# Antibody Fv variants against the Stn1 N-terminal domain protein

The target is the CST complex subunit Stn1 N-terminal domain-containing protein from Peronosporaceae.

Target sequence: MSAPKRGGSTAKAFAGQIYSALRYSSRSTPTISGVECSRLWVQGVVVATSEERKQCTVDDGTGVLRLELKVFLKNAPPGVDARPQLGDYIMAIGPMQKVKTDAAVSVRTLVAHQVVKLDAKLQREPMWFLEVIEYWTSVVNTPAT

Starting Fv, numbered sequentially along each chain: VH: QVQLQESGPGLVKPSETLSLTCTVSGFPVDNDAWHWVRQAPGKGLEWLGVIDVDGDTTYNTPFTSRLTISVDTSKNQFSLKLSSVTAADTAVYYCARFVFAYFIHWGQGTLVTVSS VL: EIVLTQSPDFQSVTPKEKVTITCRASQSISKKLHWYQQKPDQSPKLLIKHASTLESGIPSRFSGSGSGTDFTLTINSLEAEDAATYYCQQSKSLPLTFGQGTKLEIK

The predicted pose of the binder on its target:
Amino acid sequence: MSAPKRGGSTAKAFAGQIYSALRYSSRSTPTISGVECSRLWVQGVVVATSEERKQCTVDDGTGVLRLELKVFLKNAPPGVDARPQLGDYIMAIGPMQKVKTDAAVSVRTLVAHQVVKLDAKLQREPMWFLEVIEYWTSVVNTPAT
Amino acid sequence: QVQLQESGPGLVKPSETLSLTCTVSGFPVDNDAWHWVRQAPGKGLEWLGVIDVDGDTTYNTPFTSRLTISVDTSKNQFSLKLSSVTAADTAVYYCARFVFAYFIHWGQGTLVTVSS
Amino acid sequence: EIVLTQSPDFQSVTPKEKVTITCRASQSISKKLHWYQQKPDQSPKLLIKHASTLESGIPSRFSGSGSGTDFTLTINSLEAEDAATYYCQQSKSLPLTFGQGTKLEIK
């Protein structure tokens, strides 16, 4: 009755998977293929930034995901502008949360704890598609222990 | 990619309820916040209200007693109901998505005329 | 509620001239002021965000400036297609508010 639940690992996911998993849900954490995804690894092109670039959106071809960068930036090395810019290809790792923006309203956002700007010359977008597909193929084929 | 489209009756009688629906394509409606804005003929833009991912609504002050914004997750739509309408409510109604601080995605707008 | 007052309400302008539109906020809004262009029978289109940042795909003849309460939209060399109504919008607080609009026409 109480098969061990897979959890605690970082799940690679597309924006489309994340939003699909959160559809019809009041929870902040998506469940994809039976796995609660408390940490998500996403990659995409920065297509919008906030005024101070402490928030951005990334497009991975399946959707556009909001990122909150405050936690990541608080821990960034001093003297380095680690804020993503329009057109950067980045990876980000963190939980999905409901975040209350400025004077506005609650929106679903990945709260990034880690962000890395990736070199666009390495064909990152097609490789990322394969990495996400391989990740979920592995999860589906891995017996519960 | 995100696309918004208003639909509903173009003519509403005074004292009745104006009811509009915005169909969202390319993004799940229950994963973001959604706004209504209107524009009376020859006049400026007027923000009406917003509904967020928790279903919490905020309405512009003149509309707090008459306006209801709601979400239908199964149809991927959000809706506006404005009760007790008068000729002053004749306007083009827009649904819109607010990103950070500004409106990027707008519907095409639909004219609603309040007339006998 | 933050009231935005635009000036002028209407201006008839000659192509190639410089046009200046102002927006004044009833209280300080830092740089939380954004500009839209609306042509007849169209939805508004974002031009400038955060007072001075040009939106992608907008011609460089458009620029914005200001902070606090006083903001300016400038069109350096007016083109015929710039005939439209222009609105400022604040994002400091709800309710979101727009200026009353400035209509530009070509002589």
């Amino acid at each position: 009755m109480s098969a061990p639940k897979r959890g605690g690992s970082t799940a690679k996911a597309f924006a489309g998977q994340i939003y699909s998993a959160l559809r019809y849900s009041s929870r902040s954490t998506p469940t994809i293929s039976g796995v609660e995804c408390s940490r998500l690894w996403v990659q995409g092109v920065v297509v919008a930034t906030s005024e101070e670039r402490k928030q951005c959106t990334v497009d991975d071809g399946t959707g556009v995901l909001r990122l909150e960068l405050k936690v990541f930036l608080k821990n960034a090395p001093p003297g380095v502008d680690a804020r993503p810019q329009l057109g950067d290809y980045i990876m980000a790792i963190g939980p999905m949360q409901k975040v209350k923006t400025d004077a506005a309203v609650s929106v679903r956002t990945l709260v990034a704890h880690q962000v890395v700007k990736l070199d666009a010359k390495l064909q990152r977008e097609p490789m990322w598609f394969l990495e996400v597909i391989e990740y979920w193929t592995s999860v589906v084929n891995t017996p519960a222990t | 990619q995100v696309q918004l489209q208003e639909s509903g009756p173009g003519l509403v009688k005074p004292s009745e309820t104006l009811s509009l629906t915005c169909t969202v394509s390319g993004f799940p409606v229950d994963n973001d916040a959604w706004h209504w804005v209107r524009q009376a003929p020859g006049k400026g833009l007027e923000w009406l209200g917003v509904i967020d991912v928790d279903g919490d609504t905020t309405y512009n002050t003149p509309f707090t007693s008459r306006l209801t914004i709601s979400v239908d997750t199964s149809k991927n739509q959000f809706s506006l109901k404005l009760s007790s309408v008068t000729a002053a409510d004749t306007a083009v109604y827009y649904c819109a998505r607010f990103v950070f601080a500004y409106f990027i995605h707008w519907g095409q707008g639909t004219l609603v005329t309040v007339s006998s | 509620e933050i009231v935005l007052t635009q000036s002028p309400d209407f201006q008839s302008v000659t192509p190639k001239e410089k046009v200046t539109i102002t927006c004044r906020a009833s209280q300080s809004i830092s740089k939380k002021l954004h500009w839209y262009q609306q042509k007849p029978d169209q939805s508004p289109k974002l031009l400038i965000k955060h007072a001075s940042t040009l939106e992608s795909g907008i011609p460089s003849r458009f620029s914005g400036s200001g902070s606090g309460t006083d903001f300016t939209l400038t069109i350096n060399s007016l083109e015929a297609e710039d005939a439209a109504t222009y609105y400022c919008q604040q994002s400091k607080s709800l309710p979101l508010t727009f200026g009353q609009g400035t209509k530009l026409e070509i002589k």

Nothing here has been measured: the structures and all effects on binding are a model's predictions.

## CDR-L2 and CDR-H2

The first step is L:His50→Asn (L: and H: mark the binder's light and heavy chains; target residues have no prefix). The histidine rests against Glu51 and hydrogen-bonds to its backbone. The substitution leaves predicted binding about the same, so the start remains the parent sequence, the best design so far. Asparagine keeps the packing without the hydrogen bond, suggesting that bond matters little.

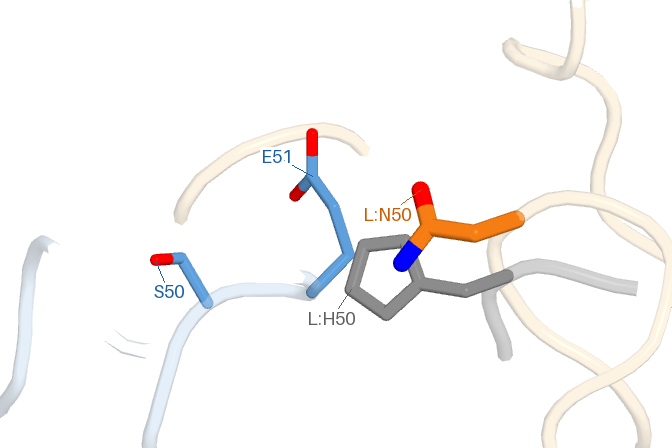
L:His50→Asn beside Ser50 and Glu51, with the old side chain gray, the new one orange and target residues blue. The close-ups each come from a single predicted structure, whose polar contacts are dashed; the text goes by what most predictions agree on, which may be fewer bonds.

H:Val50→Tyr replaces a valine that sits against Val105. The bottom line is much poorer predicted binding. The model cannot place this variant reliably; the ring may be too large for the space.

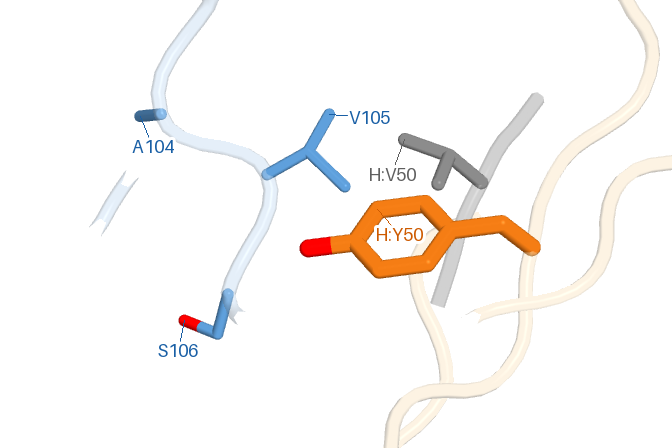
H:Val50→Tyr with Ala104, Val105 and Ser106.

## CDR-H1 and the Tyr19 helix

H:Asp30→Phe changes a residue that touches Arg23 and hydrogen-bonds to the Tyr24 backbone. Per the model, binding moves downward from the parent sequence. The ring reaches Tyr19, Leu22 and Arg23, but apparently cannot make up for losing a hydrogen bond and a negative charge beside an arginine.

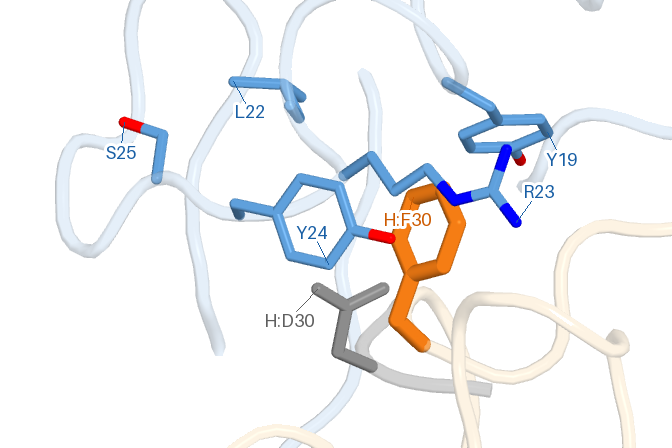
H:Asp30→Phe with Tyr19, Leu22, Arg23 and Tyr24.

In H:Phe27→Val + H:Asn31→Tyr, both old residues lean on Tyr19, and the asparagine hydrogen-bonds to Arg108 and the Tyr19 backbone. Swapped into the parent sequence, the pair impairs predicted binding. H:Val27 only grazes Val64, while H:Tyr31 meets Tyr19 and Gly63 and bonds to the Gly16 backbone. Hydrogen bonds to Arg108, Tyr24 and Arg66 disappear, suggesting a shifted loop, though either substitution could be responsible.

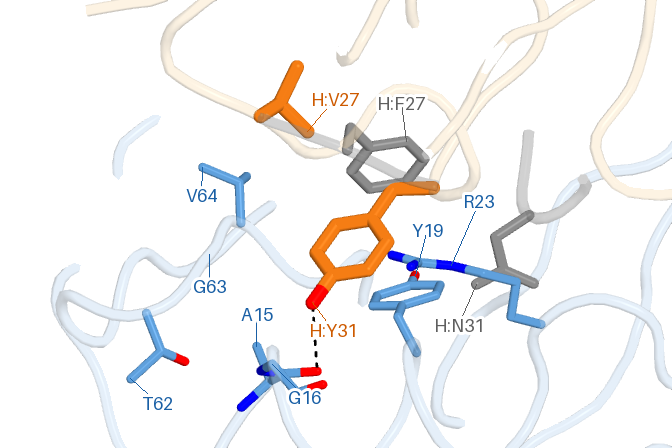
H:Phe27→Val + H:Asn31→Tyr with Gly16, Tyr19, Gly63 and Val64.

## Around the Val105 strand

H:Pro28→Glu + H:Val50→Phe alters residues touching Tyr19 and Val105, respectively. This renders the Fv a weaker binder in the model. Both contacts survive, and additions include H:Glu28 against Arg23 and a salt bridge from L:Lys32 to Asp102. However, H:Ala33 leaves Val105 and H:Asp52 loses its bond to Ser106. Crowding by the ring is plausible, but cannot be separated from the loss of proline.

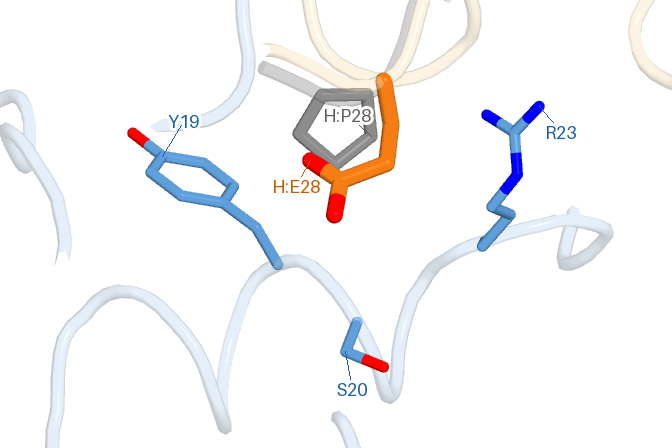
H:Pro28→Glu with Tyr19, Ser20 and Arg23.

H:Asp52→Met replaces an aspartate that lies against Val105 and Ser106 and hydrogen-bonds to the latter's backbone. The upshot is far poorer predicted binding. No dependable pose emerges, perhaps because the longer, nonpolar side chain cannot supply that bond.

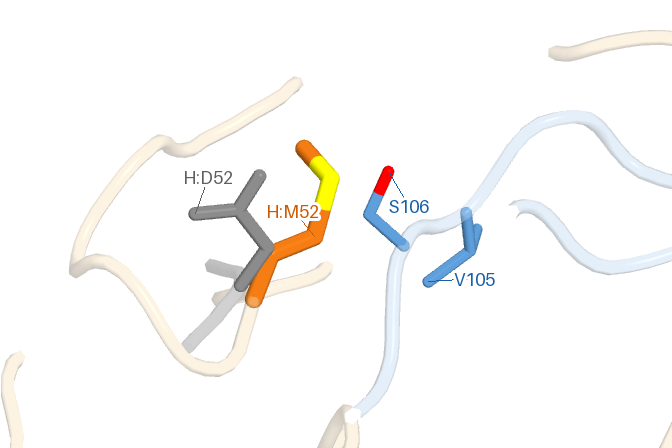
H:Asp52→Met with Val105 and Ser106.

H:Asp52→Trp changes the same contact with Val105 and Ser106. Modelled binding falls far below that of the parent sequence. Placement is again uncertain, and together the two variants suggest a need for a short hydrogen-bond acceptor.

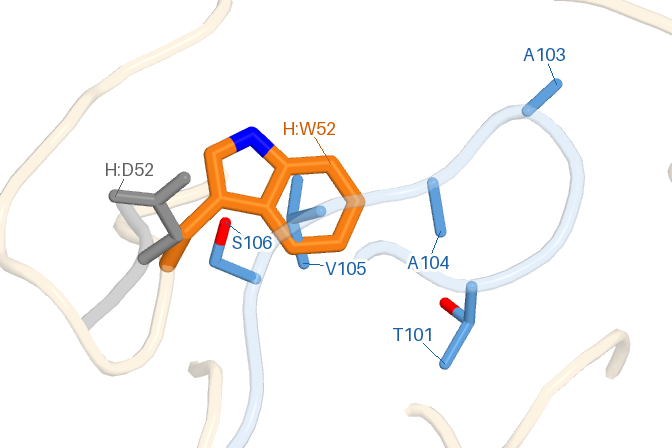
H:Asp52→Trp laid onto the parent's pose, with Thr101, Ala103, Ala104, Val105 and Ser106.

## The loops facing Arg66

H:Phe98→Val changes a CDR-H3 residue whose backbone hydrogen-bonds to Arg66. Placed in the parent sequence, it boosts predicted binding and is carried forward. The backbone bond persists, and L:Lys32 gains a salt bridge to Asp102. A smaller side chain may let the neighboring loops settle better against the target.

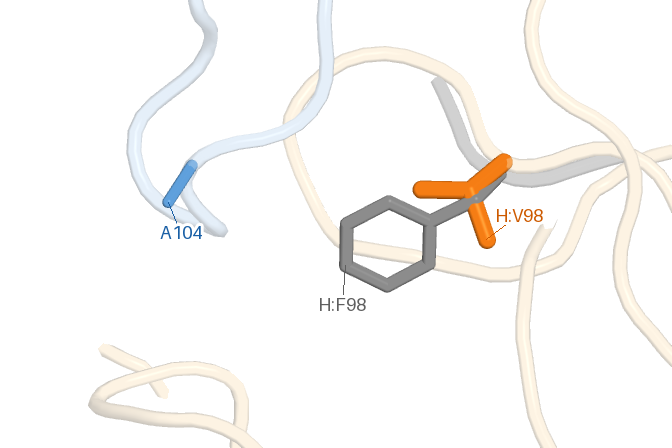
H:Phe98→Val with Ala104.

H:Asp32→Thr replaces the salt-bridge partner of Arg66. It renders the Fv a far weaker predicted binder. Threonine makes no lasting target contact, and H:Val98 loses its bond to Arg66, which now lies against H:Phe100. The aspartate probably both balances the arginine's charge and positions it for CDR-H3.

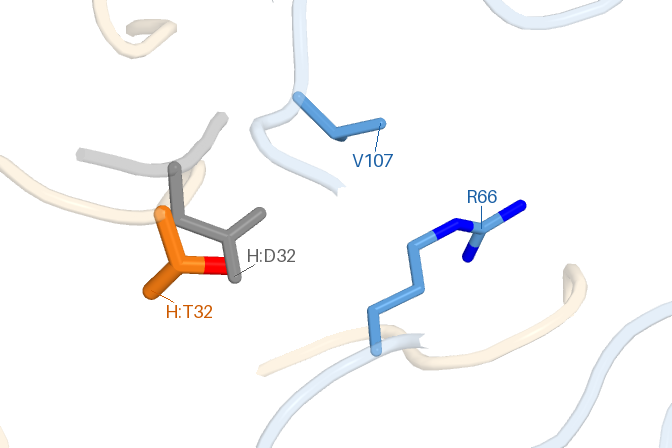
H:Asp32→Thr with Arg66 and Val107.

H:Arg97→Gln + H:Val98→Tyr changes a positive charge close to Arg66 and the residue whose backbone bonds to it. The net result is poorer predicted binding. The like-charge pairing is gone, glutamine finds no stable partner, and tyrosine keeps the backbone bond. These contacts do not explain the decline. A ring at H:98 being unfavorable would fit the phenylalanine result, but the glutamine may contribute too.

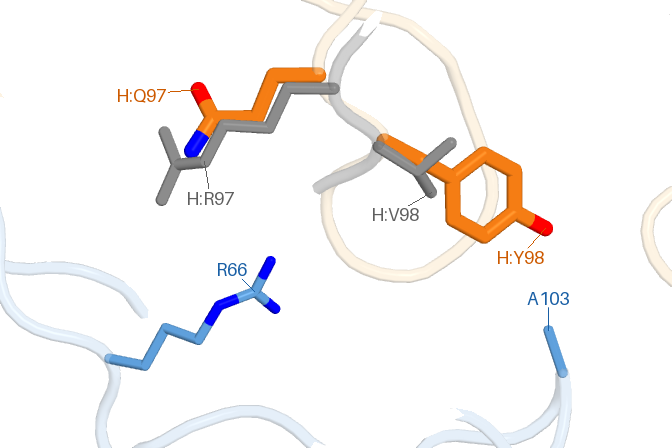
H:Arg97→Gln + H:Val98→Tyr with Arg66 and Ala103.

## Heavy-chain loops across the helix and strands

H:Asn31→Phe replaces the asparagine that touches and hydrogen-bonds to Tyr19 and Arg108. Per the model, binding moves upward, and the substitution joins H:Val98 in the parent sequence. The ring nestles among Ile18, Tyr19, Leu22 and Arg108, and the backbones of H:Phe31 and H:Asp30 both bond to Arg108. Covering this largely nonpolar patch probably outweighs the hydrogen bonds given up, including the one from L:His50 to Glu51.

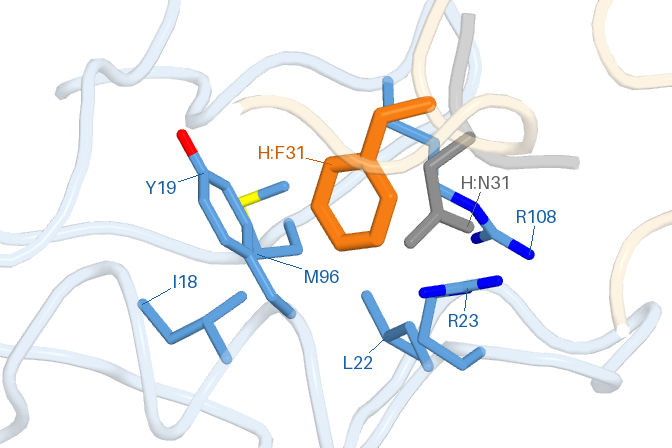
H:Asn31→Phe with Ile18, Tyr19, Leu22 and Arg108.

H:Val50→Ile adds one carbon to the side chain facing Val105. Swapped into the parent sequence, it does not appreciably alter predicted binding, and valine stays. Isoleucine makes the same contact, so the site seems to tolerate a little aliphatic growth without rewarding it.

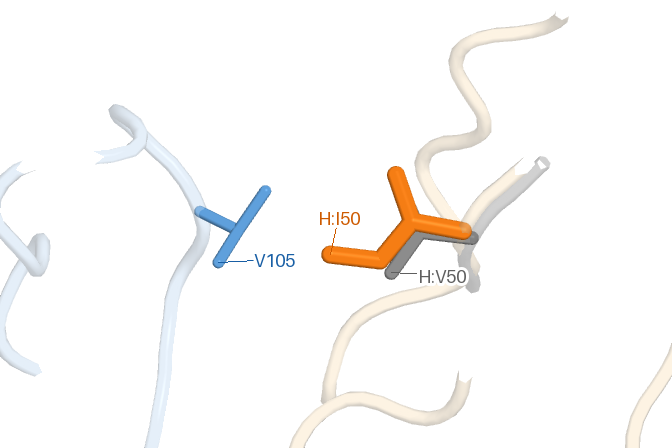
H:Val50→Ile with Val105.

H:Phe31→Trp + H:Asp32→Tyr changes both the ring against the Tyr19 helix and the acid paired with Arg66. The pair renders predicted binding much weaker. Tryptophan keeps the packing and adds Met96, but both backbone bonds to Arg108 vanish, and tyrosine merely brushes Tyr19 and Val64. Losing the salt bridge is a likely cause, given H:Asp32→Thr, though tryptophan's own effect is unknown.

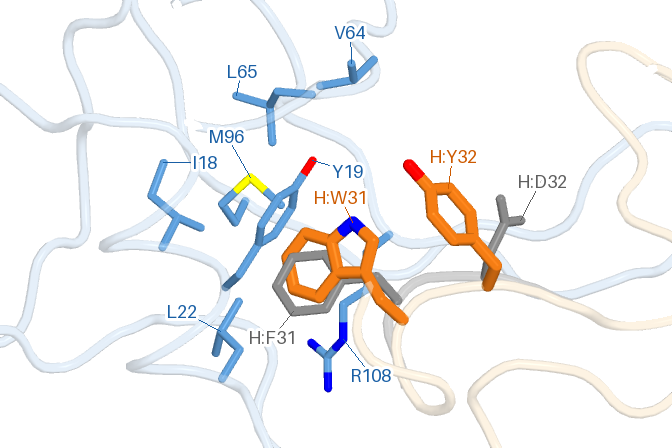
H:Phe31→Trp + H:Asp32→Tyr with Ile18, Tyr19, Leu22, Val64, Met96 and Arg108.

In H:Asp54→Glu + H:Ile104→Asp, the old aspartate forms a salt bridge with Lys98 and a hydrogen bond with Ser106, while the isoleucine has no persistent target contact. The bottom line is improved predicted binding, and both enter the parent sequence. H:Glu54 keeps only the salt bridge, and H:Asp104 stays off the target. H:Arg97 is no longer close to Arg66, so the new CDR-H3 acid may draw it away and ease repulsion. Neither substitution can be credited alone.

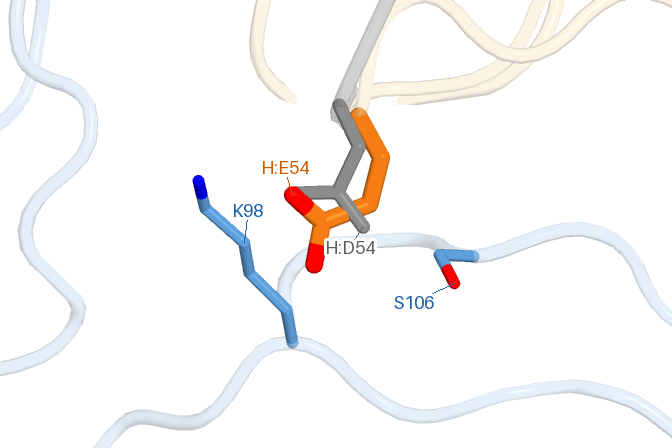
H:Asp54→Glu with Lys98 and Ser106.

H:Pro28→Arg replaces a proline that now rests on both Tyr19 and Arg23. Computed binding drops steeply relative to the parent sequence, so proline stays. Arginine touches the same residues but brings positive charge beside Arg23. H:Asp30 loses its salt bridge to Arg23 and its bond to Tyr24, and H:Thr73 loses its bond to Arg23. Repulsion probably contributes, and since the variant containing H:Glu28 also fares worse, proline's rigidity may matter too.

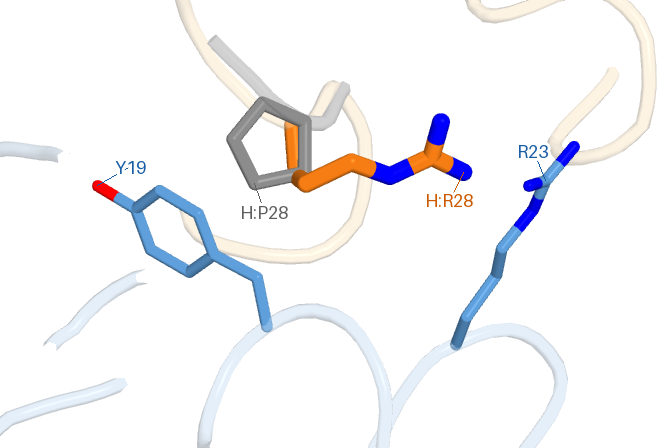
H:Pro28→Arg with Tyr19 and Arg23.

## The interface as a whole

The best variant carries H:Asn31→Phe + H:Asp54→Glu + H:Phe98→Val + H:Ile104→Asp. Its interface is confidently modelled, and its predicted binding is far better than the start's.

Its sequence: VH: QVQLQESGPGLVKPSETLSLTCTVSGFPVDFDAWHWVRQAPGKGLEWLGVIDVEGDTTYNTPFTSRLTISVDTSKNQFSLKLSSVTAADTAVYYCARVVFAYFDHWGQGTLVTVSS VL: EIVLTQSPDFQSVTPKEKVTITCRASQSISKKLHWYQQKPDQSPKLLIKHASTLESGIPSRFSGSGSGTDFTLTINSLEAEDAATYYCQQSKSLPLTFGQGTKLEIK

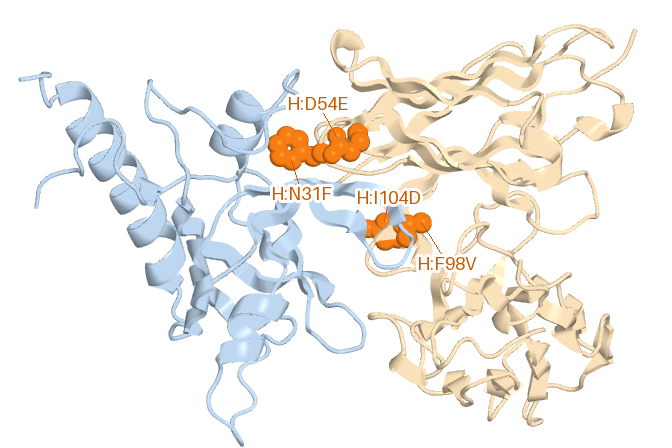
The final complex, with the target pale blue, the binder pale orange and side chains that differ from the start as orange spheres.

The predictions favor an interface carried by the heavy chain, combining nonpolar packing with acids that face the target's basic residues. On the helix, they favor phenylalanine at H:31, with H:Phe27 and H:Pro28 alongside on Tyr19. H:Asp30 pairs with Arg23, H:Asp32 with Arg66, and an acid at H:54 with Lys98.

Along the Val105 strand, they favor valine or isoleucine at H:50 and aspartate at H:52, next to the backbone bond between H:Val53 and Ser106. In CDR-H3, compact valine suits H:98. H:Phe100 covers the patch around Ala48 and Gln55, although no step tests it.

The changes to avoid, by these predictions, are aromatic rings at H:30, H:50 or H:98, bulky nonpolar residues at H:52, positive charge beside Arg23, and loss of the aspartate that holds Arg66.